The target is an RNA polymerase sigma factor 70 region 4 type 2 domain-containing protein from Actinomycetes.

Target sequence: MDEPLLLAEEHRQVLDALARLTPRQREVLVLRYWSELTEAQIAEALGVSRGTVKSTASRALVTLEKLLEAAR

Starting nanobody, numbered sequentially along the chain: EVQLVESGGGLVQPGGSLRLSCAASGYFLGIYEVGWYRQAPGKGREFVAAIILSINTKYADSVKGRFTISRDNSKNTVYLQMNSLRAEDTAVYYCAAQHLLNTDTVYWGQGTQVTVSS

This is the structural model for those sequences.
């Protein structure tokens, strides 16, 4: 199995799925998993409660899982 | 329940390469953090590498530049490409998976032996 081909295709699938999320959902996931901010830091940055960050992330990840599973 | 099966271990000379596989059944691992850990005789289990959402990867300092973690969602499988192997890489390698939302459980494989010897 060609390692570079696997990385490129998997990367594209994730980026395509992120693009289909709402802007707020995508923002929360990017801040959490690429910028590595905590829920508290994201809440402060976006001016929302930690509960809102948690629920937004949860809905975003559920949707993202469905999109990635469908593309596999 | 997620079941993880590691493969690809073996005996290799220093400087050689191996690719470990961690195949999952039960649940799709697309939003699991999946990692590789290793345990040498007489030592504790130590972190090697992890992957989140296919593009967020982390490595222990001791393996950076030599090991690459990757994921193939179509096969529900995570790989660890190990290059430039050294004697100190000798260990049992374990795959572990933890759901990003439901973090109460970490699923572990049974491990695969990697031995680097001349």
């Amino acid at each position: 199995m060609d390692e570079p081909l696997l990385l490129a295709e998997e990367h594209r699938q994730v980026l395509d799925a992120l693009a289909r999320l709402t802007p707020r959902q995508r923002e929360v996931l990017v801040l959490r998993y690429w910028s590595e901010l905590t829920e508290a830091q994201i809440a402060e940055a976006l001016g929302v409660s930690r509960g809102t960050v948690k629920s937004t992330a949860s809905r975003a990840l559920v949707t993202l899982e469905k999109l990635l599973e469908a593309a596999r | 329940e997620v079941q993880l099966v590691e493969s690809g271990g073996g005996l290799v000379q220093p400087g050689g390469s191996l690719r470990l596989s961690c195949a999952a059944s039960g649940y799709f691992l697309g939003i699991y953090e999946v990692g590789w850990y290793r345990q040498a005789p007489g030592k504790g289990r130590e972190f090697v590498a992890a992957i989140i959402l296919s593009i967020n990867t982390k490595y222990a300092d001791s393996v950076k530049g030599r090991f690459t973690i990757s994921r193939d969602n179509s096969k529900n499988t995570v790989y660890l490409q190990m290059n430039s192997l050294r004697a100190e890489d000798t260990a049992v390698y374990y795959c572990a998976a933890q759901h990003l939302l439901n973090t109460d459980t970490v699923y572990w494989g049974q491990g695969t032996q990697v031995t680097v010897s001349s």

All structures and binding outcomes here are computed predictions, not measurements.

## Trial 1

F28R, in CDR1, scores below the starting design, the first incumbent. Phe28 lies against the target's Leu68, Glu69 and Arg72, whereas the arginine variant has no reliable placement. A flat, nonpolar ring may suit this patch better than a flexible, charged chain.

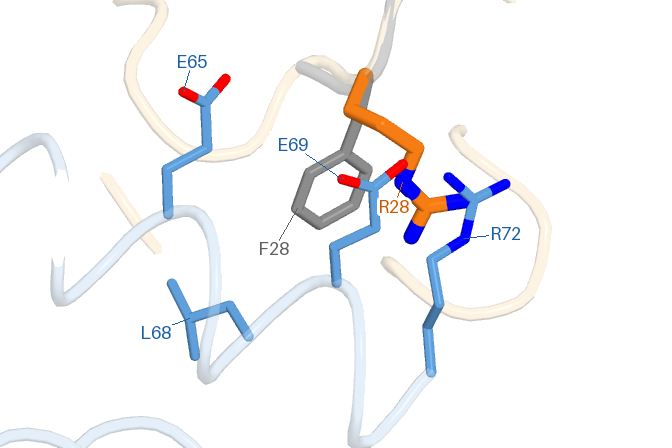
F28R overlaid on the incumbent's pose near Leu68, Glu69 and Arg72, with the old side chain gray, the new one orange and target residues blue. The close-ups each come from a single predicted structure, whose polar contacts are dashed; some don't hold up in repeat predictions, and the text doesn't count them.

## Trial 2

L53Y and K58G, both in CDR2, together score far below the incumbent. Leu53 nestles among the target's Tyr33, Trp34 and Leu64, while Lys58 only grazes its Glu36. The variant's position is uncertain. Tyrosine may crowd the hydrophobic site, but the effects of the mutations cannot be separated.

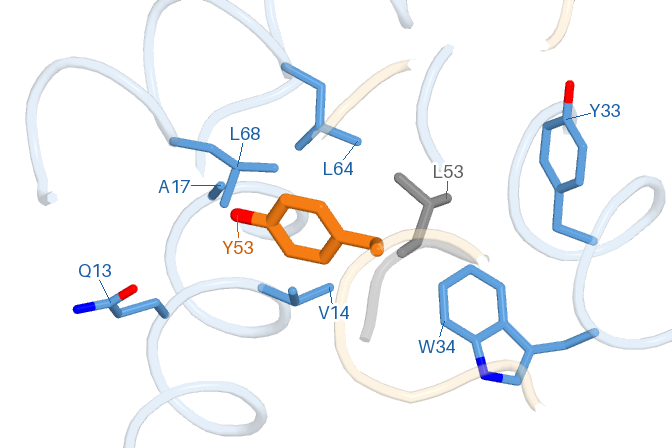
L53Y overlaid on the incumbent's pose near target Tyr33, Trp34 and Leu64.

## Trial 3

Pairing F28H with L53I gives a design that scores far below the incumbent. No dependable pose replaces the original contacts of Phe28 and Leu53. Histidine is more polar than phenylalanine, and isoleucine branches closer to the backbone than leucine, so either could disturb the fit.

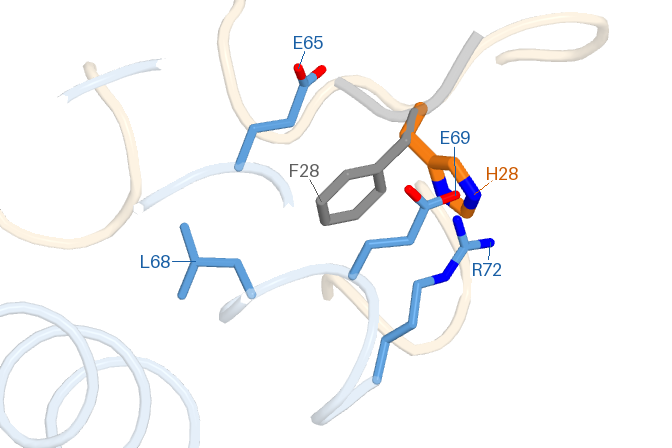
F28H overlaid on the incumbent's pose near target Leu68, Glu69 and Arg72.

## Trial 4

I55P, in CDR2, scores far below the incumbent. Ile55 rests on the target's His11 and Trp34, and with proline the complex is poorly defined. Proline restricts the backbone, but the contacts do not show why this design fares so badly.

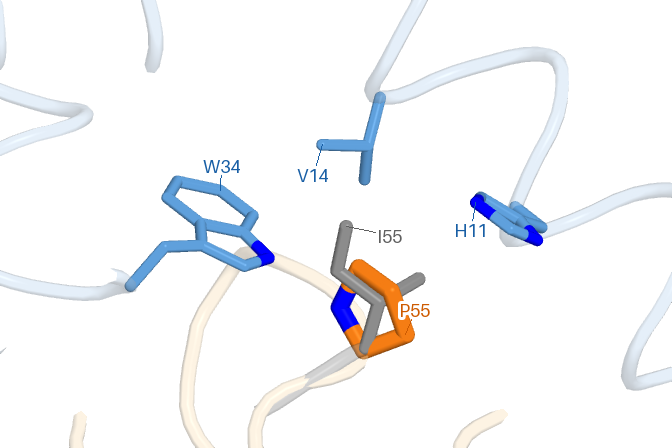
I55P overlaid on the incumbent's pose near target His11, Val14 and Trp34.

## Trial 5

With L53G and S54D in CDR2, the design scores far below the incumbent. It has no convincing pose. Glycine removes the side chain that meets the target's Tyr33, Trp34 and Leu64, and aspartate brings negative charge to where Ser54 touches its Glu10. Either could be responsible.

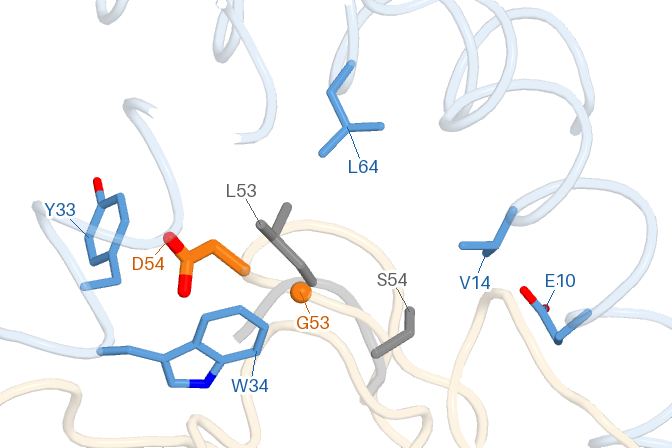
L53G and S54D with target Glu10, Tyr33, Trp34 and Leu64.

## Trial 6

S54A scores about level with the incumbent and is not kept. Alanine preserves the contact with the target's Glu10 and adds a backbone hydrogen bond to its His11. The serine hydroxyl appears dispensable in this design.

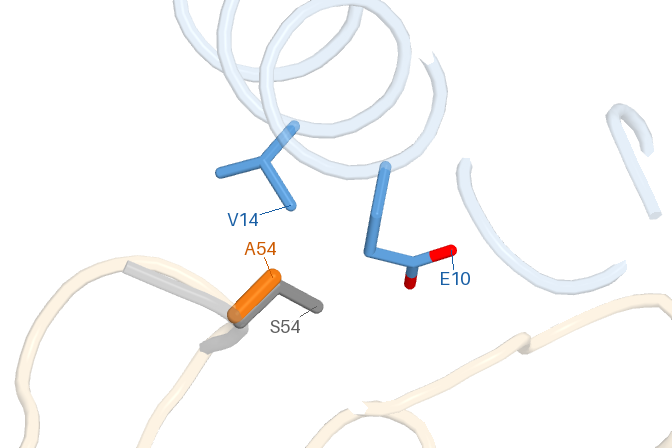
S54A beside target Glu10 and Val14.

## Trial 7

L101N, in CDR3, scores far above the incumbent and replaces it. Like leucine, asparagine sits against the target's Ser58 and Leu61, but its amide also forms hydrogen bonds with the side chain and backbone of Ser58. Pairing these polar groups plausibly explains the gain.

Elsewhere, the binder's His99 gains a hydrogen bond to target Glu65 and its Ile31 reaches Leu64, while its Leu53 loses contact with Trp34.

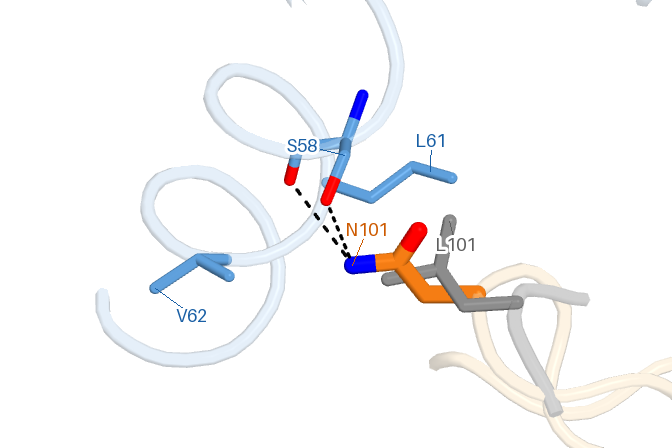
L101N beside target Ser58, Leu61 and Val62.

## Trial 8

G30A, in CDR1, scores far below the new incumbent. Gly30 only brushes the target's Leu68. Alanine presses against it, and the hydrogen bond from binder His99 to target Glu65 disappears. The added methyl group may displace the binder or disfavor a loop shape that glycine permits.

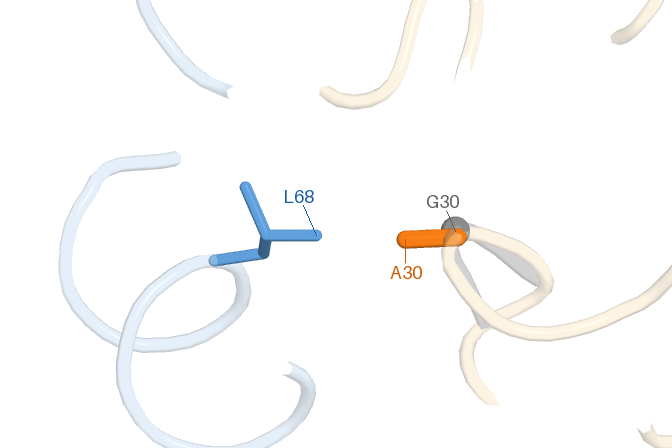
G30A beside target Leu68.

## Trial 9

The CDR1 mutation I31L scores roughly even with the incumbent, which stays. Both side chains touch the target's Leu61, Leu64 and Glu65, suggesting that this site accepts either branching pattern.

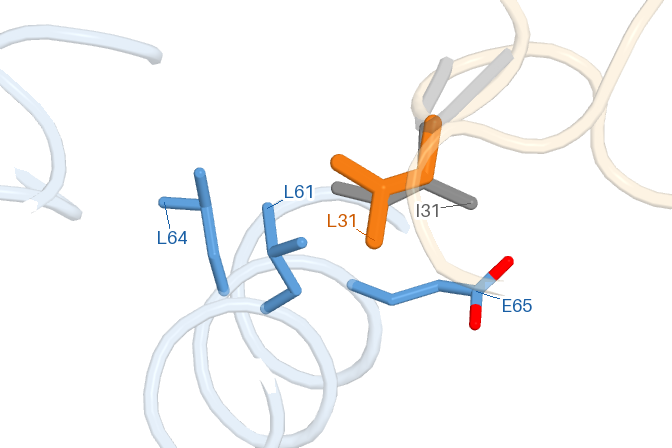
I31L with target Leu61, Leu64 and Glu65.

## Trial 10

K58F scores far below the incumbent. In the current design, the binder's Lys58 forms a salt bridge with the target's Glu36. Phenylalanine cannot pair with that charge, which may be why the variant finds no settled position.

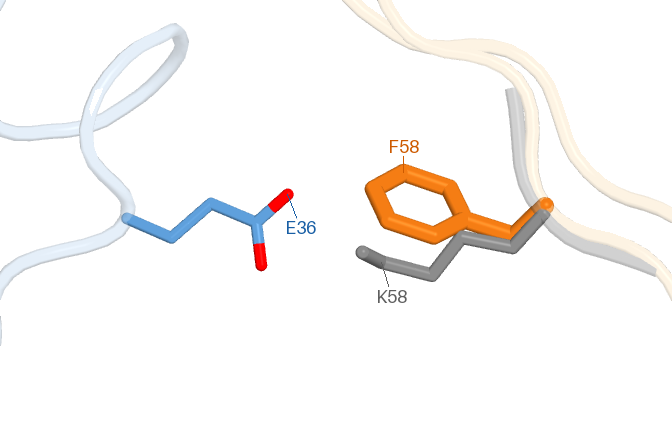
K58F overlaid on the incumbent's pose near target Glu36.

## Trial 11

After I52S, in CDR2, the design scores far below the incumbent. Ile52 leans on the target's Tyr33, whereas the serine variant cannot be placed reliably. A small, polar side chain probably offers too little nonpolar surface to the aromatic ring.

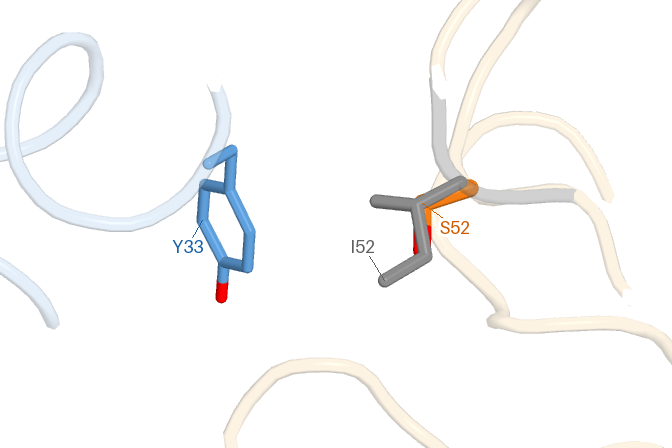
I52S overlaid on the incumbent's pose near target Tyr33.

## Trial 12

S54L and I55Y together score below the incumbent. Leu54 touches the target's Glu10, His11 and Val14 but lacks the backbone hydrogen bond that Ser54 now makes to His11. Tyr55 keeps the contacts with His11 and Trp34, extends to Val14 and Leu15, and hydrogen-bonds to the His11 backbone. Broader contact thus brings no advantage, perhaps because the loop accommodates the combined bulk poorly.

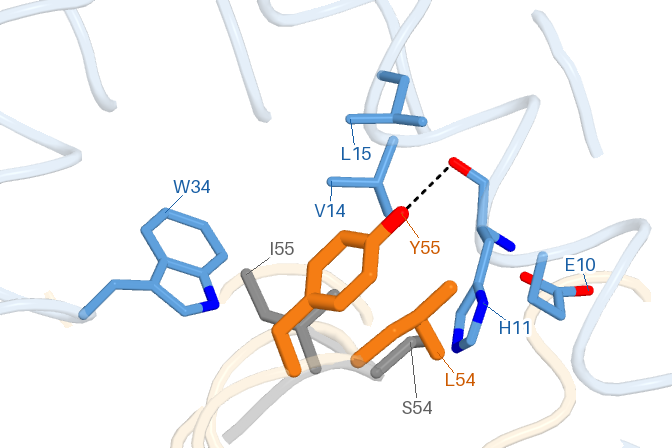
S54L and I55Y with target Glu10, His11, Val14, Leu15 and Trp34.

## Trial 13

Combining I55R with the CDR3 mutation L100I scores far below the incumbent. The variant's placement is unresolved. Arginine introduces charge where Ile55 meets the target's His11 and Trp34, and isoleucine reshapes the side chain that meets its Tyr33 and Leu61. Neither effect is isolated.

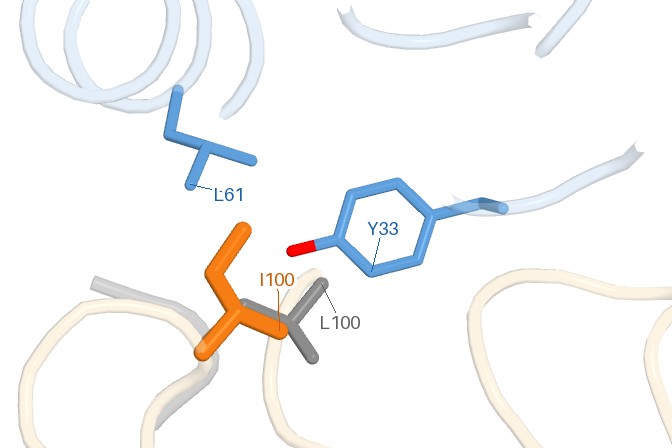
L100I overlaid on the incumbent's pose near target Tyr33 and Leu61.

## Trial 14

I55P, now in a design carrying Asn101, scores above the incumbent and is carried forward. Proline retains the contacts with the target's His11 and Trp34. The binder's Arg19 gains a salt bridge with Glu3, its Ser54 hydrogen-bonds to the Leu7 backbone, and its Leu53 regains Trp34 while leaving Leu64. Hydrogen bonds from binder Asn56 to Glu36 and from binder Asn73 to Glu10 are lost.

The same mutation scores far below the incumbent in trial 4, and L101N is the only difference between the backgrounds. A better-anchored CDR3 may allow the binder to benefit from a stiffer CDR2.

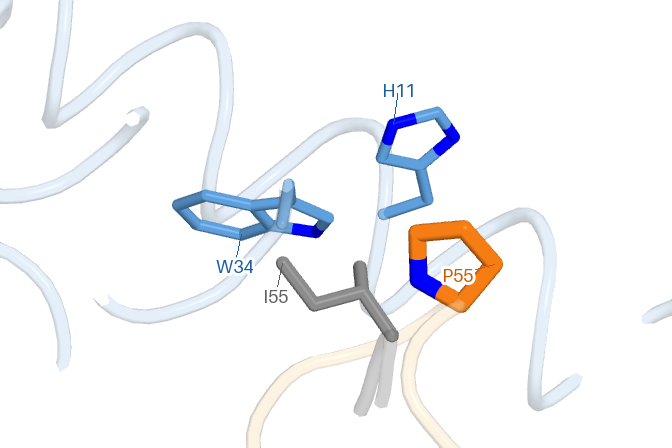
I55P beside target His11 and Trp34.

## Trial 15

I52V scores about the same as the incumbent and is not adopted. Valine maintains the contact with the target's Tyr33, although the binder's Ser70 loses a hydrogen bond to Glu3. Unlike serine, this shorter side chain seems hydrophobic enough for the site.

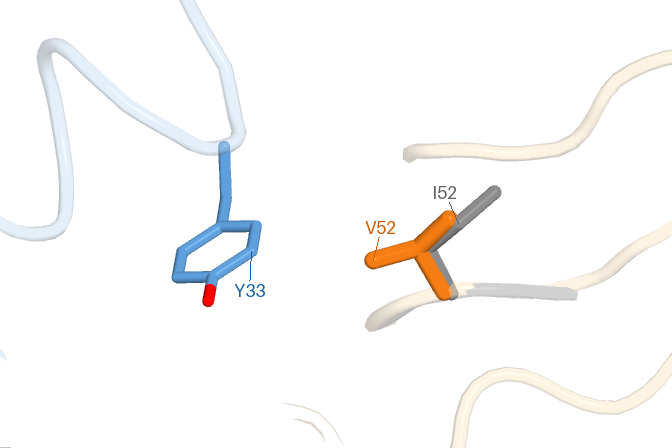
I52V beside target Tyr33.

## Trial 16

I52V combined with V106T, in CDR3, scores above the incumbent and takes its place. Val52 again meets the target's Tyr33, and neither valine nor threonine at binder position 106 makes lasting contact with the target. The binder's Asn76 gains contact with Arg72, while its Ile31 loses Leu61.

Because I52V alone makes little difference, the gain points to V106T or to the combination. The contacts do not explain it, and an indirect effect on CDR3 is possible.

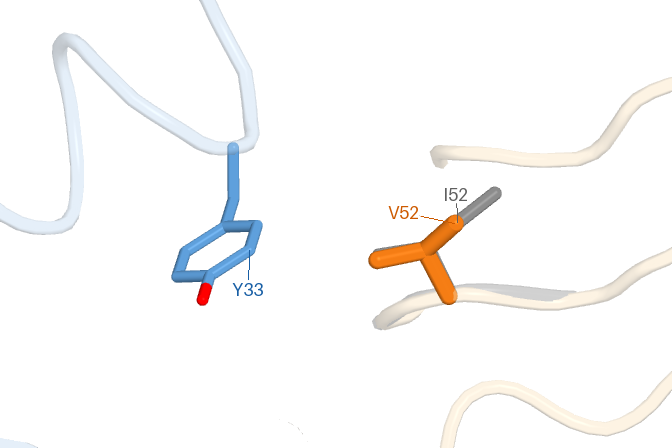
I52V with target Tyr33.

## Trial 17

S54R scores far below the incumbent. Ser54 is now closely surrounded by the target's Leu7, Glu10 and His11, with a hydrogen bond to the Leu7 backbone and others from its own backbone to Glu10 and Trp34. The arginine variant yields no trustworthy pose. Despite the nearby acidic residue, its side chain is probably too large.

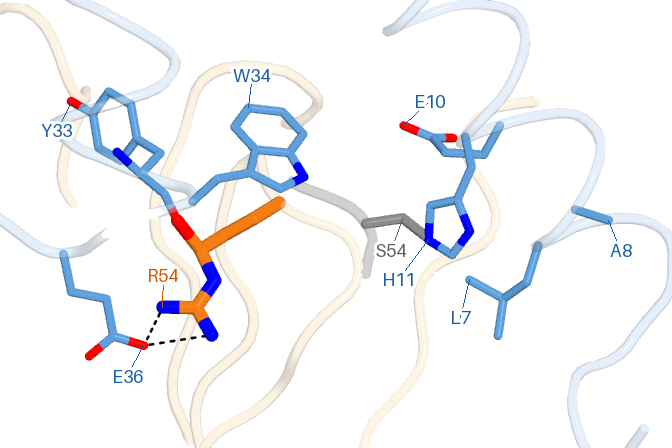
S54R overlaid on the incumbent's pose near target Leu7, Glu10, His11 and Trp34.

## Resulting design and target preferences

The best design carries I52V, I55P, L101N and V106T. It scores far above the starting nanobody, and its interface is predicted with confidence.

Final sequence: EVQLVESGGGLVQPGGSLRLSCAASGYFLGIYEVGWYRQAPGKGREFVAAIVLSPNTKYADSVKGRFTISRDNSKNTVYLQMNSLRAEDTAVYYCAAQHLNNTDTTYWGQGTQVTVSS

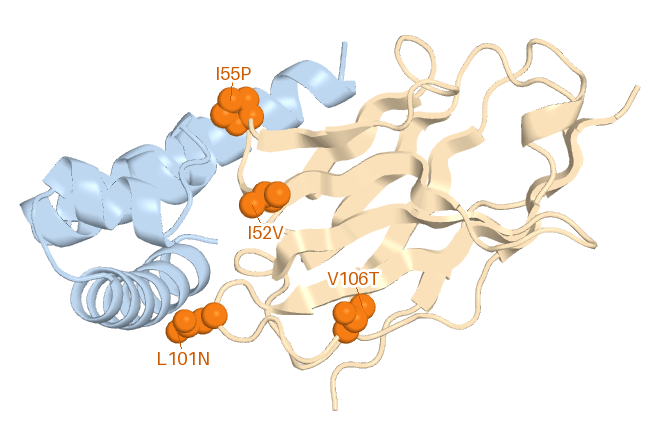
The final complex, with the target pale blue, the binder pale orange and side chains that differ from the start as orange spheres.

The predictions favor compact nonpolar side chains around the target's Tyr33 and Trp34: valine or isoleucine at binder position 52, leucine at 53 and 100, and proline at 55 once Asn101 is present. The leucines are replaced only alongside other mutations, so the evidence for them is weaker. Toward the target's C-terminus, the favored residues are Phe28 against Leu68, Glu69 and Arg72, glycine at 30, and isoleucine or leucine at 31.

The clearest predicted gain comes from Asn101 hydrogen-bonding to the target's Ser58, accompanied by His99 pairing with Glu65. Binder position 54 appears to need a small residue such as serine, and Thr106 is favored alongside Val52. Framework residues also line the target's N-terminal helix, with Arg19 pairing with Asp2 and Glu3 and Arg71 with Glu10, although no trial tests them.

In the binder, the predictions argue against arginine at 28, alanine at 30, serine at 52, bulk at 54 and replacement of Lys58 with phenylalanine.